How does a small protein grip a long, greasy strip of helix edged with charged and polar side chains? That is the problem posed by this site on the cell division protein ZapA from Bacteroidales. Everything said here about structures and binding is calculated, and none of it is measured.

The target sequence: MKDKLNITIRIAELPPFALQIDRKEEEMIRNAEYNVNKLWRTWRQRFTDKSSTEVLGMVAFQFAKLFTVLNRQADETVAVLDRFERQLDSLLLDIDALGSGGSMPPSDADKRP

Our starting binder, two helices joined by a loop: SRPKTRHERELEELLREIEEEMEKQEAFIREIRAKGYSEDILDYLRAQYRLFEDFYDRVYDVYEEVKRRS

A model of the two together, with the target as the first chain:
């Protein structure tokens, strides 16, 4: 059973480096490698007055910014959906209460066994 | 000619709010796609969008039931 792999990562014009990874992660890690190099190659052509290392620094910042944006978006999405679910639940309780004659629910001190 | 119930109006408002959020998410997906990031990022965002689609459908079913009863 081989659950670990040793792979080589090649970024821009830097010396390659090795990683030990889970076999299940290989495709994701290769996609990450591809994405960094794709943006770096594109920006090398656009920012011809910048060195290879300067462009790589710009790429690193761009992905750090993307991560920050996606993380914020994910947090906002969870919060918004939770709010909508609570709004619907409150409405459904209100509708059920009217159908049952509209009695106020008893307080915790009035709870029945 | 019947007036809308309070619950009918509140469900209509909730449906509009969900639609507005879905429109924001669609615009964000278009922005991310235009920047040329990988499809796995887009697939992640589309999965979040489908959660709102599913919730919208659930709210819409309640709304139609409330309308039918009134």
């Amino acid at each position: 059973m081989k659950d670990k792999l040793n792979i080589t990562i090649r970024i821009a014009e830097l010396p390659p480096f090795a990683l030990q990874i889970d076999r299940k992660e290989e495709e994701m890690i290769r996609n990450a490698e591809y994405n960094v190099n794709k943006l770096w190659r594109t920006w090398r052509q656009r920012f011809t007055d910048k060195s290879s290392t300067e462009v790589l620094g710009m790429v690193a910042f761009q992905f750090a910014k993307l991560f920050t944006v996606l993380n914020r978006q994910a947090d906002e999405t969870v919060a918004v959906l939770d709010r909508f679910e609570r709004q619907l639940d409150s409405l459904l309780l209100d509708i059920d209460a009217l159908g049952s004659g509209g009695s106020m629910p008893p307080s915790d001190a009035d709870k029945r066994p | 000619s019947r007036p809308k119930t309070r619950h009918e109006r509140e469900l209509e408002e909730l449906l509009r709010e969900i639609e507005e959020e879905m429109e924001k998410q669609e615009a964000f997906i278009r922005e991310i796609r235009a920047k040329g990031y990988s499809e796995d990022i887009l697939d992640y965002l589309r999965a979040q969008y489908r959660l709102f689609e599913d919730f919208y459908d659930r709210v819409y079913d309640v709304y139609e039931e409330v309308k039918r009863r009134s």

Each step mutates the incumbent, the best binder so far, and we carry its mutations forward only if it wins.

We begin with Gln25 to Phe and Phe55 to Met. Gln25 grazes target Gln73 and Thr77, while Phe55 lies against target Leu81, Phe84, Glu85 and Leu88. Predicted binding is improved, and we keep both. Phe25 now rests on target Gln73, and Met55 retains target Phe84 and Glu85. A broader surface at 25 or a more flexible chain at 55 may be responsible.

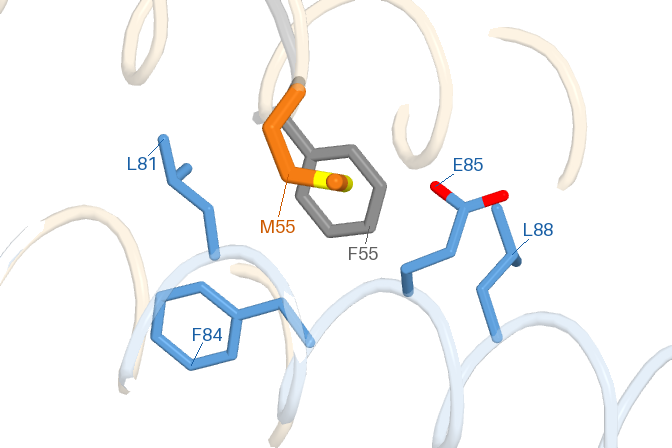
Phe55 to Met beside target Leu81, Phe84, Glu85 and Leu88, with the old side chain gray, the new orange and the target's residues blue. The close-ups each come from a single predicted structure, whose polar contacts are dashed; the text counts only contacts that most of the models share.

Next come Arg6 to Lys, Tyr37 to Phe and Ile41 to Thr. Arg6 brushes target Asp94, the loop's Tyr37 covers target Phe63 and Leu66, and Ile41 skims target Asn35, Leu66 and Leu70. Predicted binding is essentially unchanged, so the incumbent stays. Phe37 adds target Gln62 and Thr41 meets target Leu66, but the binder's Gly36 loses a backbone hydrogen bond, perhaps cancelling any gain.

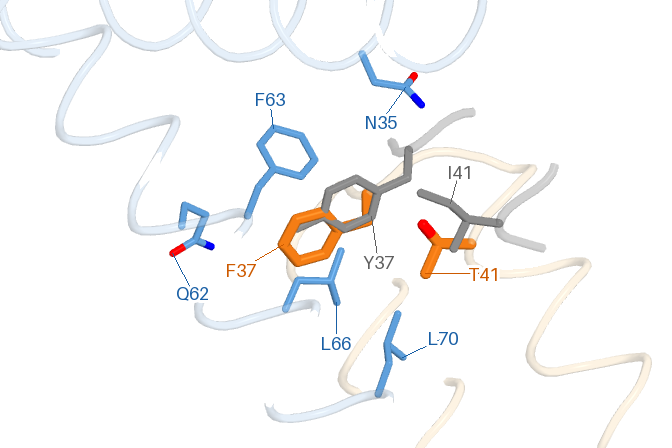
Tyr37 to Phe and Ile41 to Thr near target Asn35, Gln62, Phe63, Leu66 and Leu70.

Now we combine Arg6 to Lys with Tyr37 to Gln and Ser38 to Asp, replacing a serine that hydrogen-bonds to target Asn35. Predicted affinity is about the same. Gln37 holds only target Leu66 and Asp38 has no steady partner, though a new salt bridge from binder Glu21 to target Arg83 may compensate.

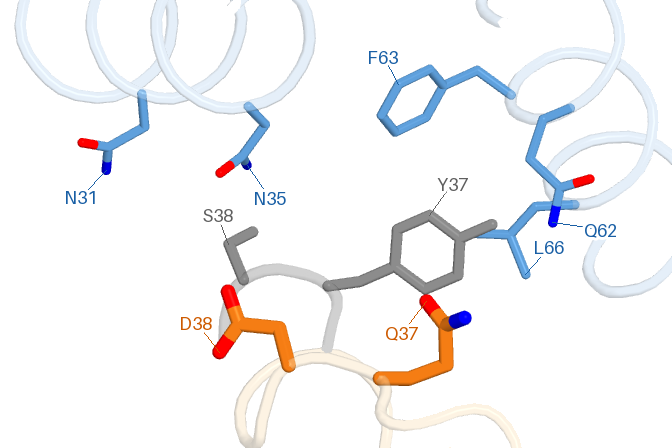
Tyr37 to Gln and Ser38 to Asp near target Asn35, Gln62, Phe63 and Leu66.

Consider Glu10 to Ser, Phe28 to Pro, Asp40 to Pro and Arg69 to Gln. Glu10 touches target Leu91, Phe28 spans target Val69, Leu70 and Gln73, Asp40 grazes target Asn31, and Arg69 is free. Predicted affinity falls. Neither proline makes steady contact, and both lie in helices, which proline tends to disrupt.

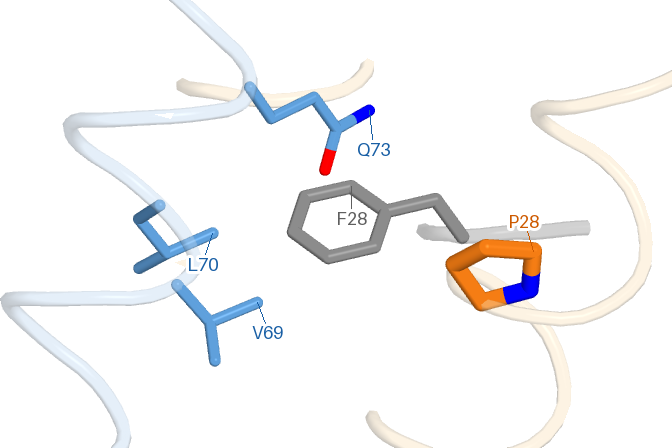
Phe28 to Pro opposite target Val69, Leu70 and Gln73.

We turn to Leu11 to Trp, Asp40 to Asn and Tyr44 to Leu. Leu11 contacts target Leu91 alone; Asp40 lightly meets target Asn31, and Tyr44 target Leu70 and Ala74. Predicted affinity rises, giving a new incumbent. Trp11 spreads across target Leu88, Leu91 and Leu92, plausibly burying more greasy surface. Asn40 hydrogen-bonds to target Asn35, while Leu44 has no steady contact. The backbone of binder Ala34 and Lys35 also gains hydrogen bonds to target Arg46 and Trp43, so the credit is hard to assign.

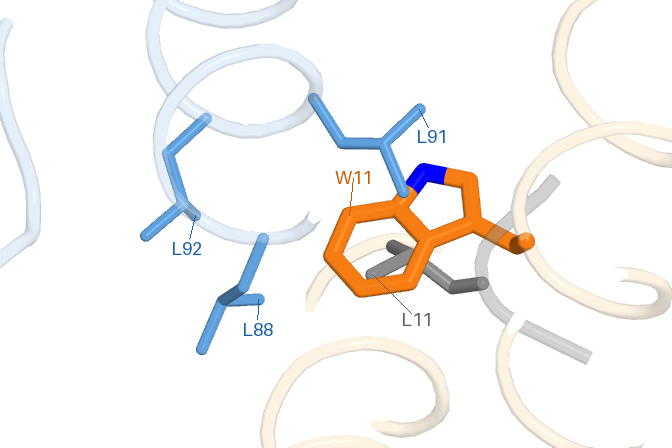
Leu11 to Trp against target Leu88, Leu91 and Leu92.

What about His7 to Phe, Leu44 to Tyr and Met55 to Phe? His7 skims target Leu91 and Ile95, Leu44 is free, and Met55 meets target Leu81, Phe84 and Glu85. Predicted binding is reduced. Phe7 reaches target Ile95, Tyr44 grazes target Ala74, and Phe55 trades target Leu81 for Leu88. Binder Ala34 loses its hydrogen bond, so the restored rings may seat the helices less well.

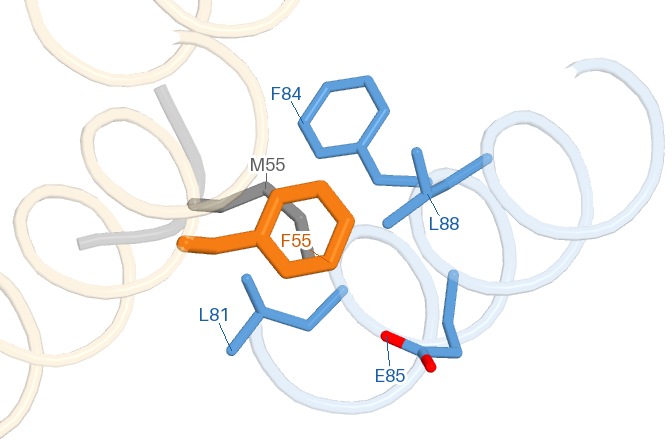
Met55 to Phe among target Leu81, Phe84, Glu85 and Leu88.

The next step makes Ala34 to Gly, Phe52 to Leu and Val66 to Ala. Ala34's backbone bonds to target Arg46, Phe52 covers target Thr77, Val80, Leu81 and Phe84, and Val66 touches target Ile95. Predicted affinity is lower. Positions 34 and 66 keep their partners, but Leu52 reaches only target Leu81. Uncompensated loss of packing may contribute, as may glycine loosening the helix.

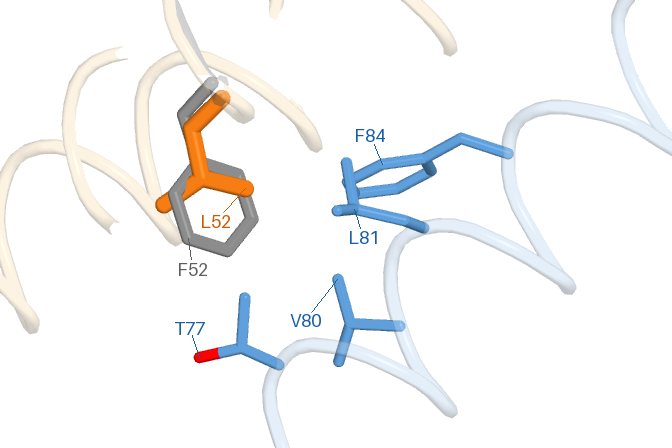
Phe52 to Leu facing target Thr77, Val80, Leu81 and Phe84.

Take Glu17 to Arg, Phe28 to Tyr and Asn40 to Tyr. Glu17 forms a salt bridge with target Arg83 and contacts target Phe84 and Gln87; Phe28 rests on target Val69 and Gln73; Asn40 bonds to target Asn35. Predicted affinity falls sharply. Arg17 now meets target Leu91, Tyr28 meets target Val80, and Tyr40 is unpartnered. The binder appears to slide along the helix, possibly because arginine is repelled where glutamate was attracted.

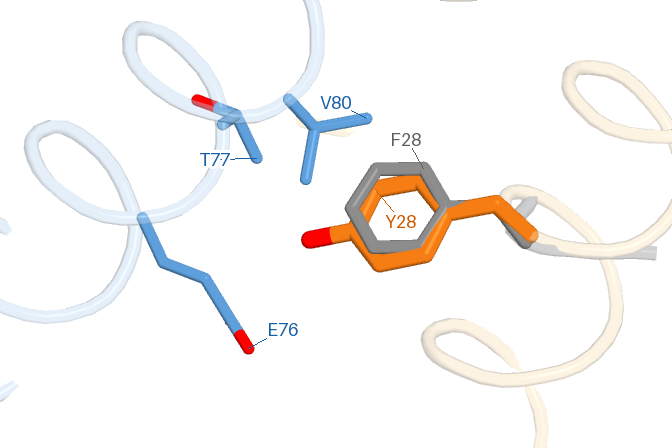
Phe28 to Tyr near target Glu76, Thr77 and Val80, with the old binder laid onto the new pose.

Then we try Glu26 to Arg, Ala27 to Asp, Glu31 to Tyr and Ala34 to Glu. Only Ala34 has a steady contact, with target Arg46. Predicted binding is reduced. That bond survives and Tyr31 brushes target Lys65, so the contacts leave this result unexplained.

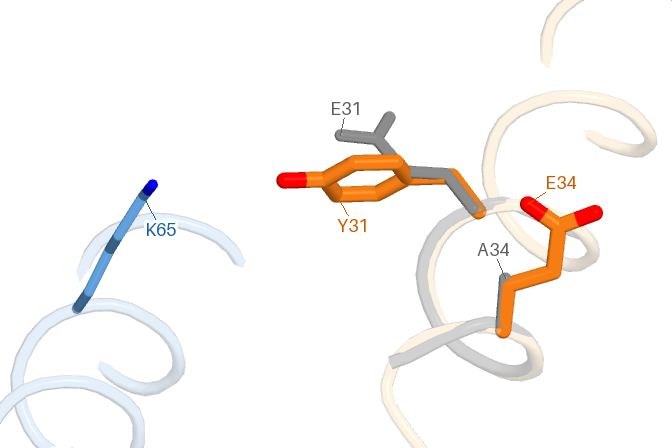
Ala34 to Glu and Glu31 to Tyr, shown with target Lys65.

Here are Arg6 to Leu, Ile18 to Phe and Met55 to Tyr. Arg6 grazes target Asp94, while Ile18 and Met55 share target Phe84. Predicted affinity is far lower. Leu6 is free, Phe18 moves to target Val80, and Tyr55 keeps only target Leu81. Two added rings probably crowd the space around target Phe84.

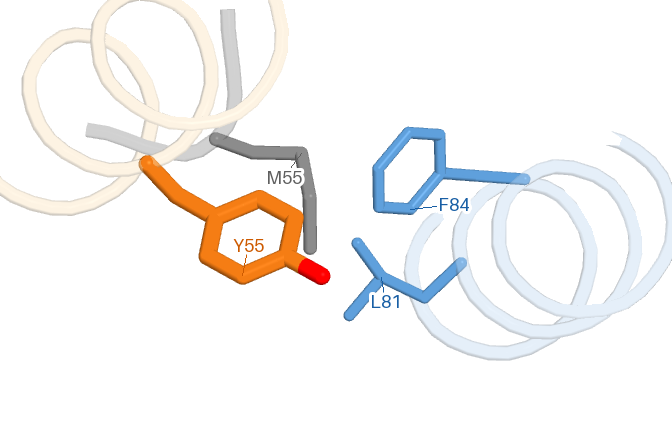
Met55 to Tyr near target Leu81 and Phe84, with the old binder laid onto the new pose.

We pair Arg6 to Trp with Phe25 to Leu, at the contacts with target Asp94 and Gln73 respectively. Predicted affinity falls. Both contacts persist, but binder residues 34, 35 and 37 lose hydrogen bonds, suggesting a shift around the loop.

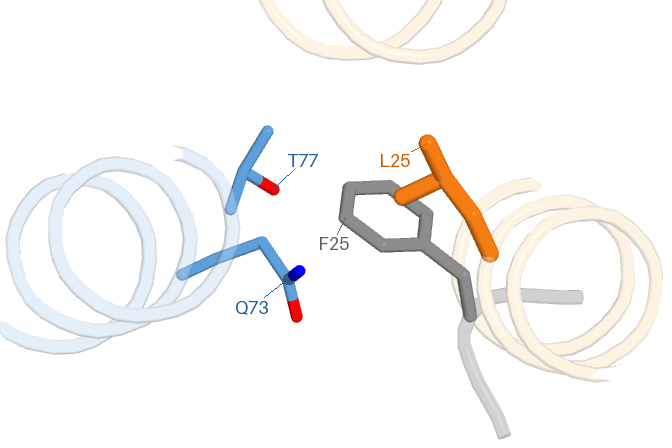
Phe25 to Leu beside target Gln73 and Thr77.

Now take Trp11 to Leu, Ala34 to Glu, Lys35 to Phe and Leu44 to Tyr. Trp11 covers three target leucines, the backbone at 34 and 35 holds target Arg46 and Trp43, and Leu44 is free. Predicted binding is reduced. Leu11 keeps only target Leu91, the new rings make glancing contacts, and those backbone bonds vanish. Both ends of the interface seem to suffer.

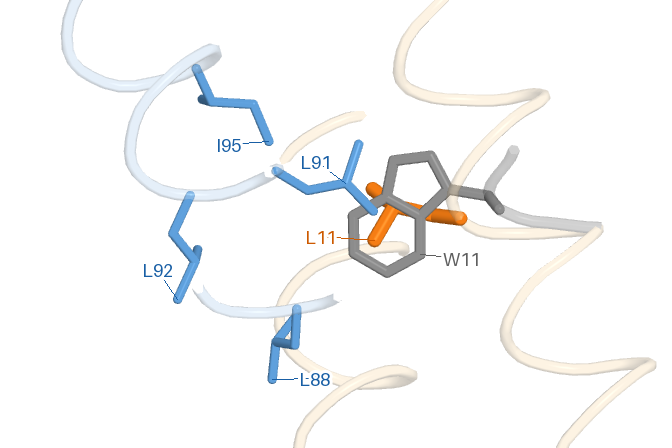
Trp11 to Leu near target Leu88, Leu91, Leu92 and Ile95.

Another step brings Glu21 to Gln, Lys35 to Ile, Gln48 to Met and Phe52 to Asp. Glu21 touches target Val80 and Phe84 but sits near the like charge of target Glu76. Lys35 bonds to target Trp43 and Arg46, Gln48 bonds to target Thr77, and Phe52 covers its hydrophobic patch. Predicted binding is roughly unchanged, and the incumbent stands. Gln21 hydrogen-bonds to target Thr77 and Asp52 to target Gln73. Ile35 preserves the backbone bonds, and Met48 finds target Leu70. These contacts, with the repulsion relieved, may offset the missing ring.

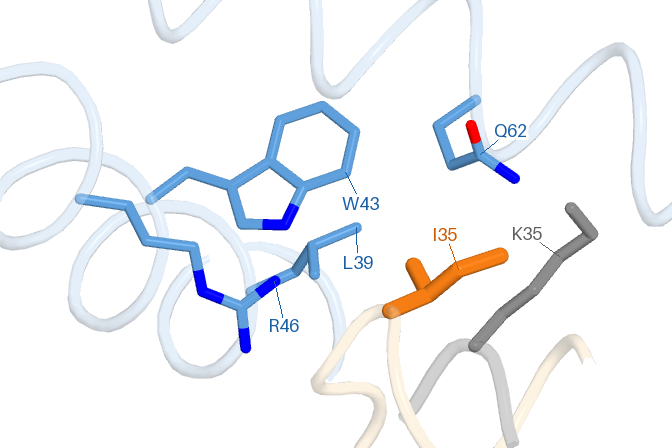
Lys35 to Ile among target Leu39, Trp43, Arg46 and Gln62.

Next are Lys35 to Ala, Tyr37 to Phe and Arg50 to Ser. Lys35 makes its backbone bonds, Arg50 is free, and Tyr37 touches target Leu39, Phe63 and Leu66 while bonding to the backbone of target Gln62. Predicted affinity drops steeply. Phe37 still contacts target Gln62, Phe63 and Leu66, but Ala35 lets go. Since the same ring change was tolerated earlier, position 35 is the likelier culprit.

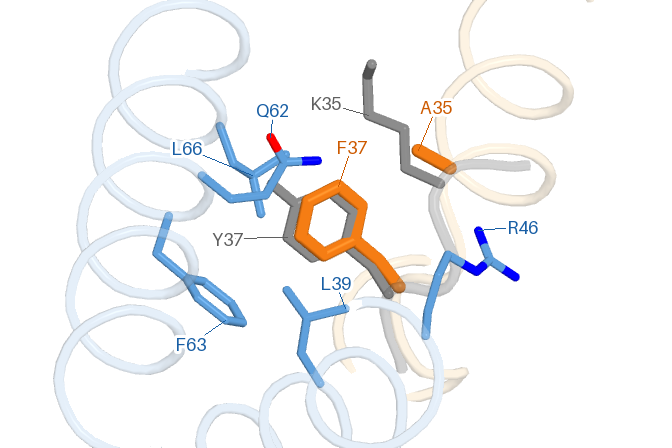
Tyr37 to Phe and Lys35 to Ala near target Leu39, Arg46, Gln62, Phe63 and Leu66.

Suppose we make Phe25 to Leu, Lys35 to Arg and Arg69 to Tyr. Phe25 rests on target Gln73, Lys35 holds target Trp43 and Arg46, and Arg69 is free. Predicted affinity is lower. Leu25 keeps its partner, but Arg35 only skims target Leu39 and Trp43. Lost backbone bonds are again a plausible cause, though they also disappeared with Leu25 before.

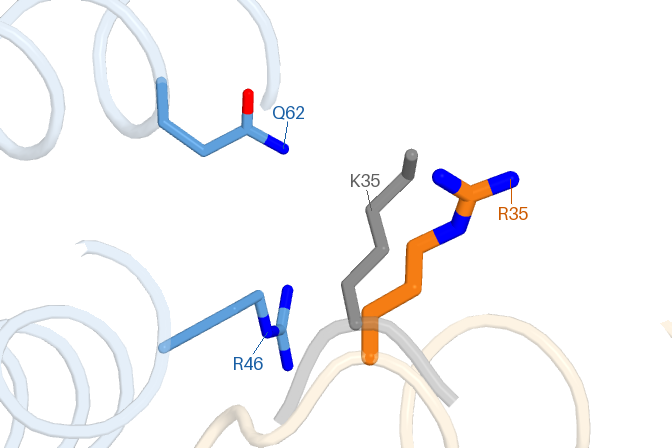
Lys35 to Arg near target Arg46 and Gln62.

We come to Trp11 to Tyr, Phe28 to Leu, Ala34 to Asp and Tyr37 to Phe. Trp11 covers target Leu88, Leu91 and Leu92, and Phe28 target Val69 and Gln73; Ala34 bonds to target Arg46, and Tyr37 to target Gln62. Predicted binding is improved, and we keep all four. Tyr11 meets target Leu91 and Ile95, Leu28 retains target Val69, and Phe37 nestles among target Leu39, Gln62, Phe63 and Leu66. Asp34 keeps the backbone bond, and binder Ile32 gains target Leu66. The helices may settle more snugly, but no mutation is isolated.

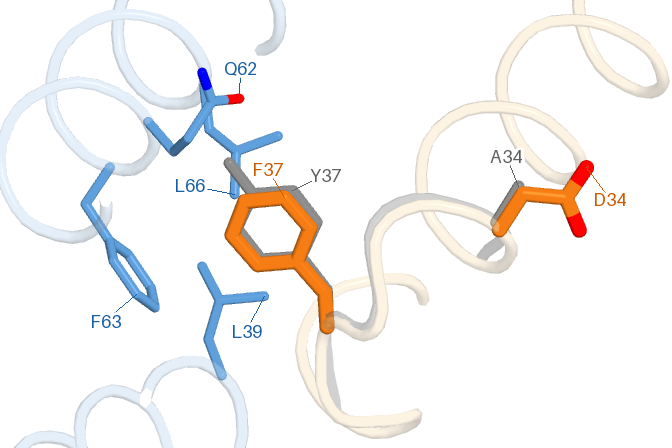
Tyr37 to Phe and Ala34 to Asp, shown with target Leu39, Gln62, Phe63 and Leu66.

This incumbent is the best overall, with predicted binding greatly improved over the start and a confidently modelled interface: SRPKTRHEREYEELLREIEEEMEKFEALIREIRDKGFSENILDLLRAQYRLFEDMYDRVYDVYEEVKRRS

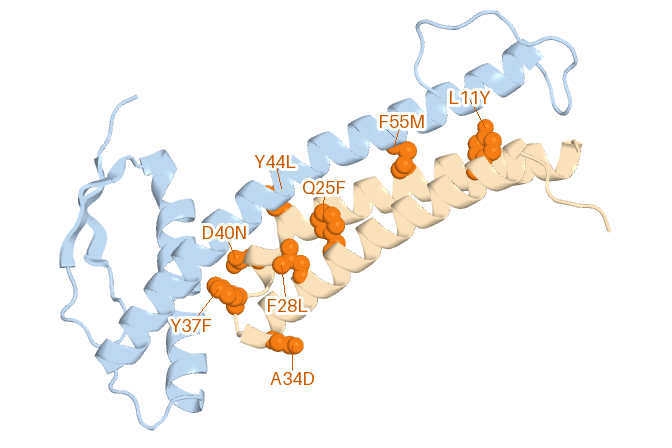
The whole final complex, with the target pale blue, the binder pale orange and side chains that differ from the start as orange spheres.

So what does this target want? The predictions favor hydrophobic cover along its helix: an aromatic at binder position 11 for target Leu91, Leu14 and Ile18 around target Phe84, and flexible Met55 beside it. They favor Phe25 against target Gln73, a hydrophobe at 28 for target Val69, and a ring at 37 over target Phe63 and Leu66. Phe52 serves the central patch, although a polar rearrangement there comes out about level.

At the edges, they favor binder Glu17 opposite target Arg83, Asn40 opposite target Asn35, and backbone hydrogen bonds from 34 and 35 to target Arg46 and Trp43, which survive with Lys or Ile at 35. Remembering that mutations always came in groups, the predictions argue against helical prolines, a positive charge at 17, rings at 18, 44 and 55, and Ala, Phe or Arg at 35.